# Reshaping a nanobody against a GntR-type protein

The starting design was a 125-residue nanobody set against a helical surface of an HTH gntR-type domain-containing protein. All structures and binding effects here were computed, not measured.

Target: MNIIISNSSQDPIYVQIRKQLSQLILNGGLKGGDQLPSIRSLAKELQISVITTKRAYEELEKEGYIETVAGKGTYVSRKNNELLKEQRLRLLESKVEELVNESKVLQLSLEDLQQMIACLYKGE

Starting nanobody: EVQLLESGGGLVQPGGSLRLSCAASGRTSSIRDWGWFRQAPGKGREFVATIKWLGGRTYYGDSVKGRFTISRDNSKNTAYLQMNSLRAEDTAVYYCAAGDSYDVSLGREEDYAYWGQGTQVTVSS

Structure prediction before any mutation:
Amino acid sequence: MNIIISNSSQDPIYVQIRKQLSQLILNGGLKGGDQLPSIRSLAKELQISVITTKRAYEELEKEGYIETVAGKGTYVSRKNNELLKEQRLRLLESKVEELVNESKVLQLSLEDLQQMIACLYKGE
Amino acid sequence: EVQLLESGGGLVQPGGSLRLSCAASGRTSSIRDWGWFRQAPGKGREFVATIKWLGGRTYYGDSVKGRFTISRDNSKNTAYLQMNSLRAEDTAVYYCAAGDSYDVSLGREEDYAYWGQGTQVTVSS
């Protein structure tokens, strides 16, 4: 696998690792049951701290993307990719609910909210 | 609590269509996912369809995929099951279900906290 660390990114290094690994898992570039490098091995390969690499793996495991088997190593979760995606979407849905509730408190219209979302989604 | 009431069941010829409805009352703001399950005589309860909370994503059991369509109307707190190309093996009591949990799966009974009493669908040749 090919992880690229950028010093010009606004993301901390552990976030860059987490994002790239989760994207590979979600798009099928890493398959369920594939073995990942050990924390120490990946830290050496990327020339970064073990602490940073460990944090990335801990967050991936918390989110269900990877599993650690004592004495065997770290593996891509064998759970269905649709299930993993739905778990992430449920978190997003909760944020949308919070957004809508706050918008009603501030008396924003649906059209106002749609315009805010469209602005961000189009990029900049 | 939430109460669910199914309607639209009945007798239909093979190849026919039926539309089931499920109306929710009570604390309906707690509803996330909707599901439909069915139980034929002498069999366990089988997953039929589910529709997710906000995005309208749907999942179906293999035996009904392509023939059944689940939908929801959040303004009416109602879910629907459009059943087309009905077959004798679709004969069952159909149960509406609703979930209120942040935990999700793709059709496990455990994800649904509320259940209707069921409506009979009979496909008779």

Numbering runs sequentially along each chain, not by an antibody scheme, and substitutions always belong to the binder. The nanobody's three CDR loops gathered along the target's E82 to E97 stretch. D33 in CDR1 formed a salt bridge with target R90, W53 and R57 in CDR2 lay against target E93 and E86 respectively, and Y102 and V104 in CDR3 flanked R90.

## D33L, Y59I, Y102L and S105N

D33 had paired with target R90, Y59 had hydrogen-bonded to E86, Y102 had rested on R90 and S94, and S105 had grazed L83. Predicted binding went down, so the starting design stayed. No reliable pose emerged, perhaps because aliphatic side chains could replace neither the salt bridge nor the hydrogen bond.

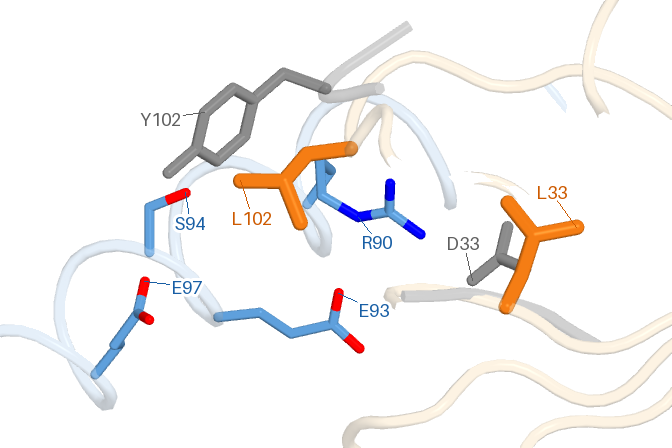
Y102L and D33L laid onto the earlier pose near target R90, E93, S94 and E97, with old side chains gray, new ones orange and target residues blue. These views use one predicted model apiece and draw its polar contacts as dashes; only those that persist from model to model count as bonds in the text.

## G55L and D103E

G55 in CDR2 had no lasting contact, and D103 in CDR3 only brushed target R90. Computationally, this binder compared favorably with the start and became the best design so far. L55 settled against target L89, while E103 remained peripheral. Binder L106 gained target L83, though R57 lost its salt bridge to E93. The new leucine pairing is the likelier benefit, since it could bury nonpolar surface.

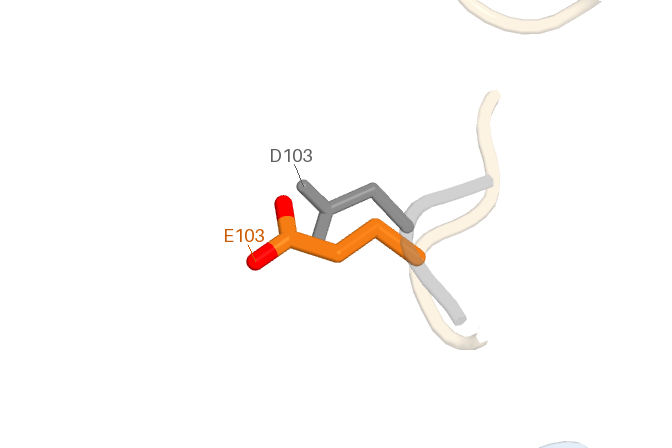
D103E, with no target residue close enough to draw.

## Y59L, E103Q and V104I

Y59 had touched target E82 and hydrogen-bonded to E86, E103 had skimmed R90, and V104 had leaned on Q87 and R90. The variant probably bound much less strongly and was dropped. Its placement was uncertain, but leucine could not have kept tyrosine's hydrogen bond.

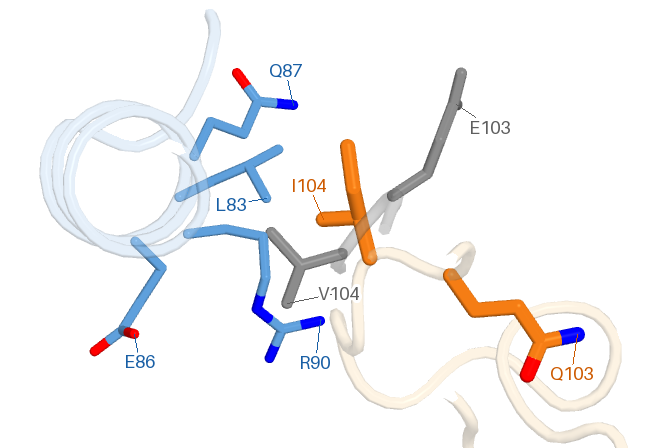
V104I and E103Q laid onto the earlier pose near target L83, E86, Q87 and R90.

## Y59H, Y102A and L106R

Y59 had met target E82 and E86, Y102 had touched S94 and hydrogen-bonded to E97, and L106 had covered E82 and L83. Modelled binding fell sharply, leaving the best design so far unchanged. No dependable pose formed; removing both tyrosines and placing a charge beside target L83 may all have contributed.

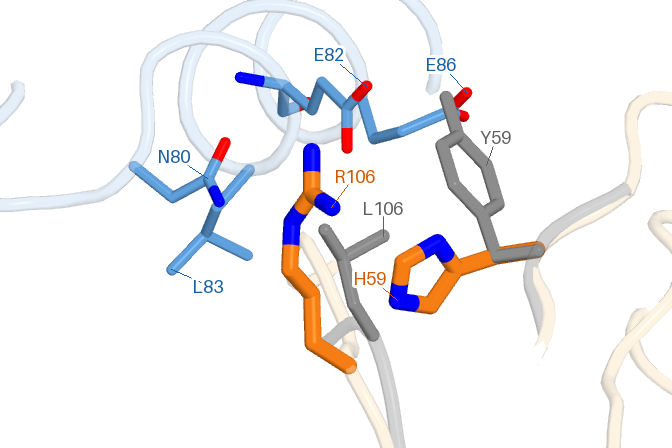
L106R and Y59H laid onto the earlier pose near target N80, E82, L83 and E86.

## L55F, R57V and S105T

L55 and R57 had shared target L89, R57 had also paired with E86, and S105 had grazed L83. In the computation, this design bound far less well and was set aside. Its position was unresolved, though valine's inability to form the salt bridge is a plausible cause.

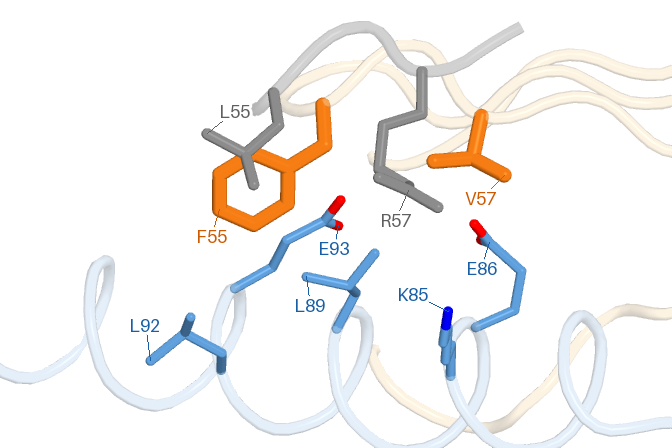
R57V and L55F near target K85, E86, L89, L92 and E93.

## D33E, K52G and R108K

D33 had paired with target R90, K52 in CDR2 had brushed E86, and R108 in CDR3 had no steady partner. This variant probably bound much more strongly, and it became the best design so far.

The pose shifted. E33 kept the R90 salt bridge, while K108 lay against target R18 and formed salt bridges with E59 and E63. Binder W53 left the interface, L55 met target E93, and R57 gained a backbone hydrogen bond to R90. Removing K52's side chain may have allowed the shift, and the additional acidic patch may have anchored it, but no substitution was tested alone.

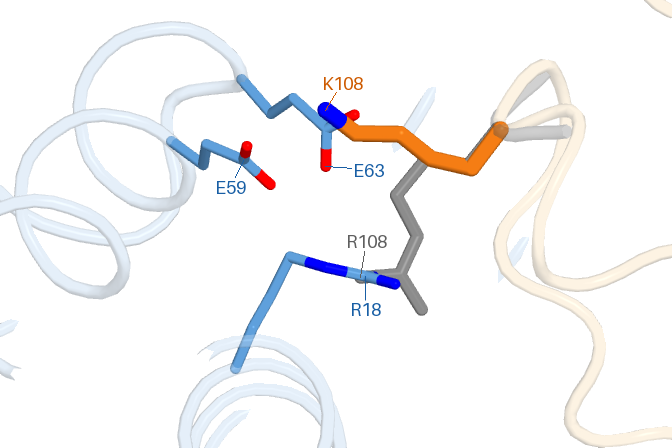
R108K near target R18, E59 and E63, with the old binder laid onto the new pose.

## W53L, E103S, L106S and K108R

W53 had been free and E103 marginal, but L106 had nestled among target L83, E86, Q87 and R90, and K108 had bridged E59 and E63. Predicted binding dropped steeply, and the design was discarded without a credible pose. Arginine preserved the charge at 108, so shrinking L106 to serine is the more obvious suspect.

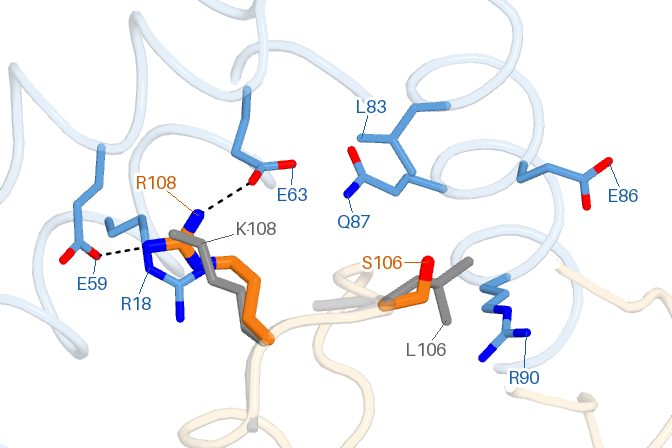
K108R and L106S near target R18, E59, E63, L83, E86, Q87 and R90.

## W34R, D100E and L106F

W34 in CDR1 and D100 in CDR3 had no stable contacts, while L106 had sat among target L83, E86, Q87 and R90. Computationally, this binder was comparable to the best design so far, which stayed. F106 kept the same neighbors and the backbone hydrogen bond to Q87, suggesting room for a ring. R34 and E100 remained unengaged.

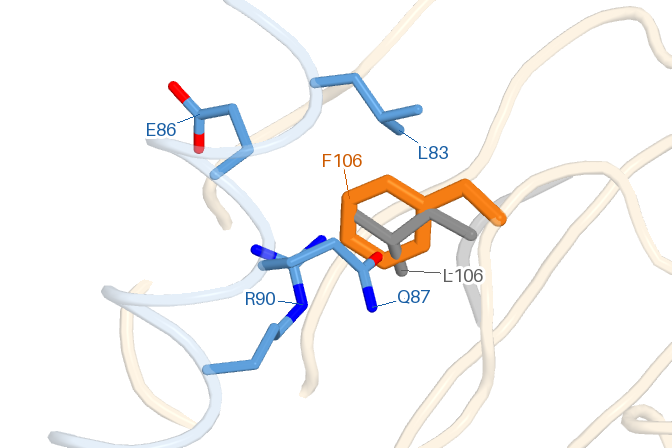
L106F among target L83, E86, Q87 and R90.

## R32H, G52E, L54F and L106M

R32 had formed a salt bridge with target E97, G52 had skimmed R90, L54 had touched E93, and L106 had adjoined L83 and Q87. The variant probably bound far more weakly and was not kept. No pose was trustworthy. Histidine, usually uncharged, may have lost the salt bridge, and glutamate may have crowded position 52.

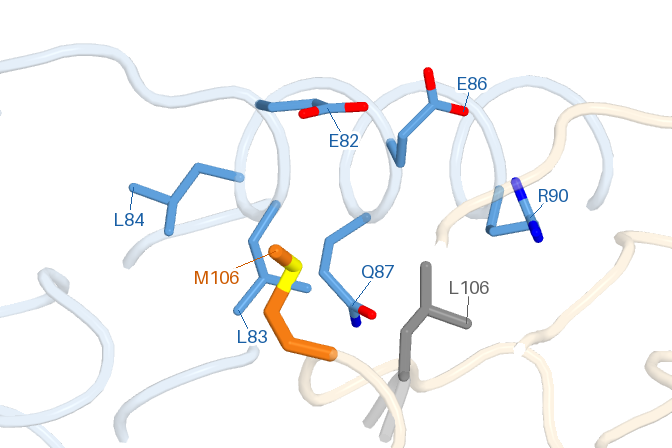
L106M laid onto the earlier pose near target E82, L83, L84, E86, Q87 and R90.

## L55I, Y59P, Y102V and K108Y

L55 had touched target E93, Y59 had covered E82, L83 and E86, Y102 had hydrogen-bonded to E97, and K108 had paired with E59 and E63. Modelled binding declined heavily, so nothing was carried forward. The binder found no clear position, plausibly because several anchors went at once and proline strained the backbone.

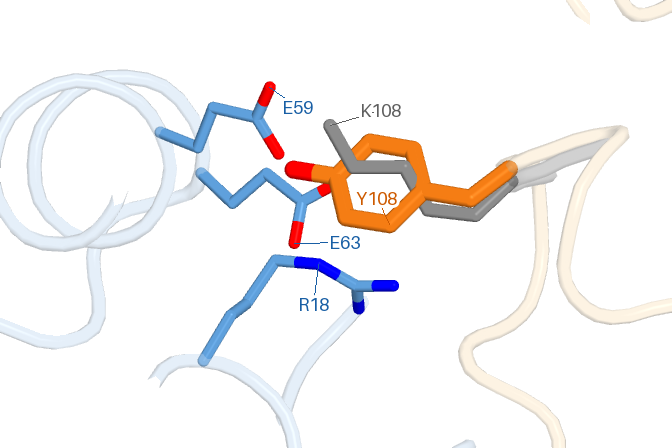
K108Y laid onto the earlier pose near target R18, E59 and E63.

## S29D, W34R, L106F and E109P

Of these residues, only L106 had steady contacts, with target L83, E86, Q87 and R90. Computationally, this binder outperformed the best design so far and replaced it. F106 preserved those contacts, the other three stayed unengaged, and binder Y102 gained target R90.

W34R and L106F had made little predicted difference alongside D100E, which points toward S29D, E109P or the combination. Proline might have stiffened CDR3, but the contacts do not settle the cause.

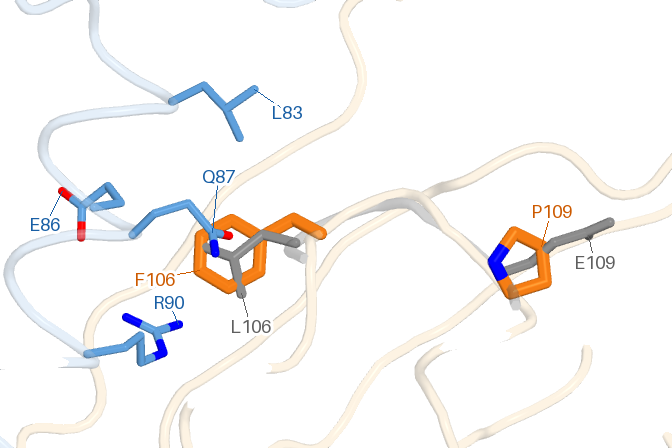
L106F and E109P near target L83, E86, Q87 and R90.

## L54Y, V104N and D111Y

L54 had rested on target E93, V104 had made a backbone hydrogen bond to Q87, and D111 in CDR3 had paired with R18 and K19. The variant probably bound much less tightly and was dropped. Its pose was unreliable, but losing an acid that faced two basic residues seems costly.

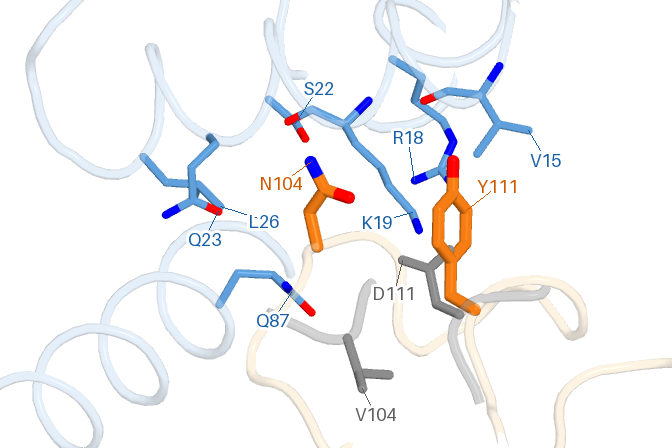
V104N and D111Y laid onto the earlier pose near target V15, R18, K19, Q23 and Q87.

## E33F, R57N, Y102F and D111E

E33 had paired with target R90, R57 with E86, and D111 with R18 and K19, while Y102 had hydrogen-bonded to E97. Predicted binding went far down, and the best design so far stood. No convincing pose appeared, perhaps because two charges and the tyrosine hydroxyl vanished together.

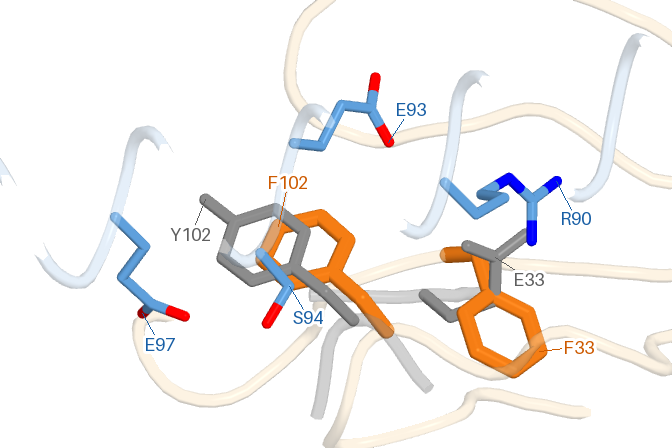
Y102F and E33F near target R90, E93, S94 and E97.

## G52R, L55E, R57I and Y59N

In CDR2, G52 had brushed target R90, L55 had touched E93, R57 had paired with E86, and Y59 had covered E82 and L83. In the model, this design bound far less favorably and was set aside. Its placement was doubtful; arginine near target R90 and glutamate near E93 could both have been repelled.

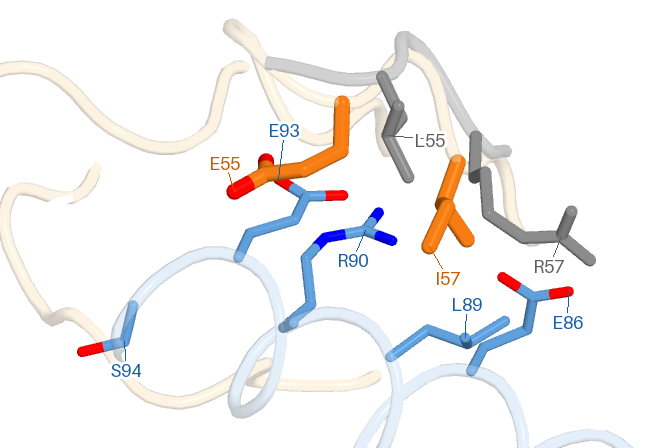
R57I and L55E laid onto the earlier pose near target E86, L89, R90, E93 and S94.

## E33Q and G52Y

E33 had held target R90 in a salt bridge, and G52 had lain just within its reach. The variant probably bound much more weakly and was discarded. With no firm pose, either the lost charge or the added bulk could be responsible.

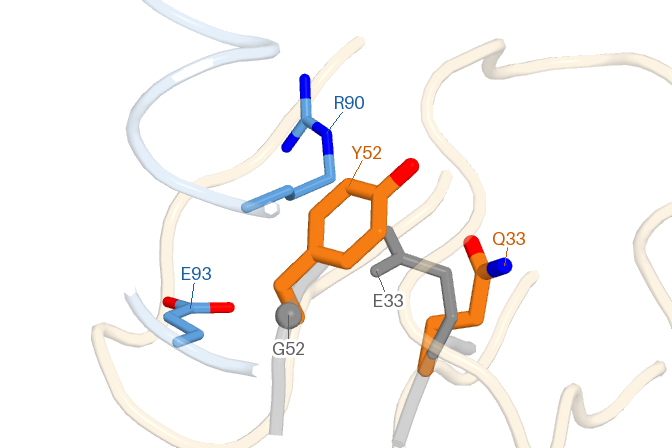
G52Y and E33Q near target R90 and E93.

## R32K, R57L, Y102S and K108T

R32 had paired with target E97, R57 with E86, and K108 with E59 and E63, while Y102 had spanned R90, E93, S94 and E97. Computed binding fell substantially, so the design was not kept.

K32 preserved its salt bridge. L57 kept target L89 and the backbone bond to R90 but lost E86, S102 made only glancing contacts, and T108 offered just a hydrogen bond to E63. Binder S105 and E110 also lost their bonds to target R18. Shorter, neutral side chains apparently could not replace the charges and the ring.

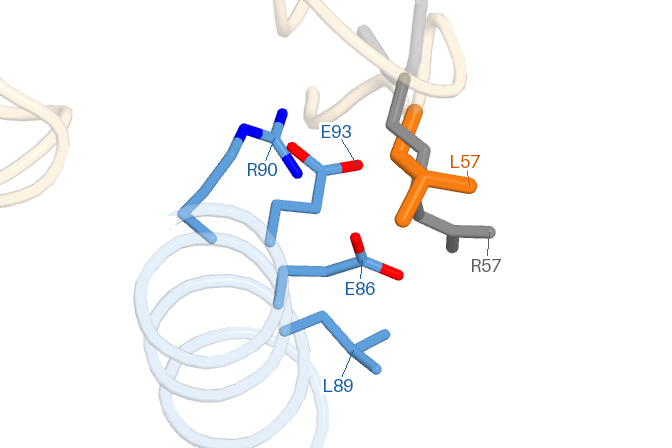
R57L near target E86, L89, R90 and E93.

## G52Q, V104M, S105K and F106Y

G52 had skimmed target R90, V104 and F106 had made backbone hydrogen bonds to Q87, and S105 had hydrogen-bonded to R18. Computationally, this binder fell far short of the best design so far and was dropped. No pose was secure, though lysine beside target R18 or a side chain at 52 could have interfered.

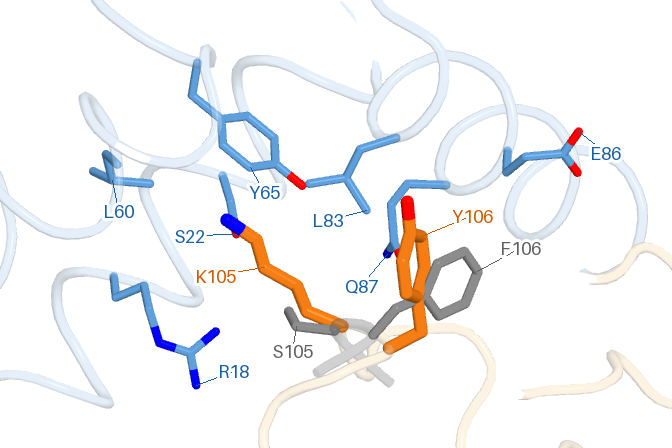
F106Y and S105K laid onto the earlier pose near target R18, L83, E86 and Q87.

## What this target wants

The overall best design carried S29D, D33E, W34R, K52G, G55L, D103E, L106F, R108K and E109P. It was predicted to bind far better than the start, with a confidently modelled interface.

Final nanobody: EVQLLESGGGLVQPGGSLRLSCAASGRTDSIRERGWFRQAPGKGREFVATIGWLLGRTYYGDSVKGRFTISRDNSKNTAYLQMNSLRAEDTAVYYCAAGDSYEVSFGKPEDYAYWGQGTQVTVSS

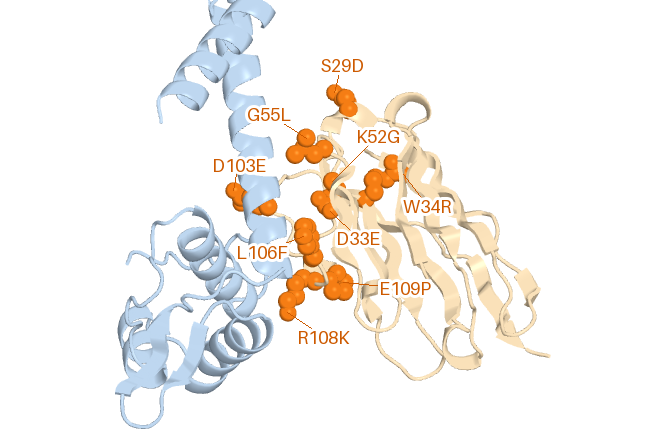
The final complex, with the target pale blue, the binder pale orange and side chains that differ from the start as orange spheres.

The predictions favor matched charges across this surface. On the binder, that means an acid at 33 for target R90 and acids at 110 and 111 for the R18 and K19 patch. It also means basic residues at 32 for target E97, 57 for E86, 108 for E59 and E63, and framework position 65 for E82.

Between these, the predictions favor binder leucines at 54 and 55 against target E93, tyrosine at 59 over E82 and L83, and tyrosine at 102 reaching E97. Leucine or phenylalanine suits 106, beside target L83 and Q87, while serine at 105 supplies a hydrogen bond to R18.

They argue against neutralizing the paired charges, shrinking the tyrosines or restoring a large side chain at 52. Because substitutions always came in groups, these preferences remain inferences about individual positions.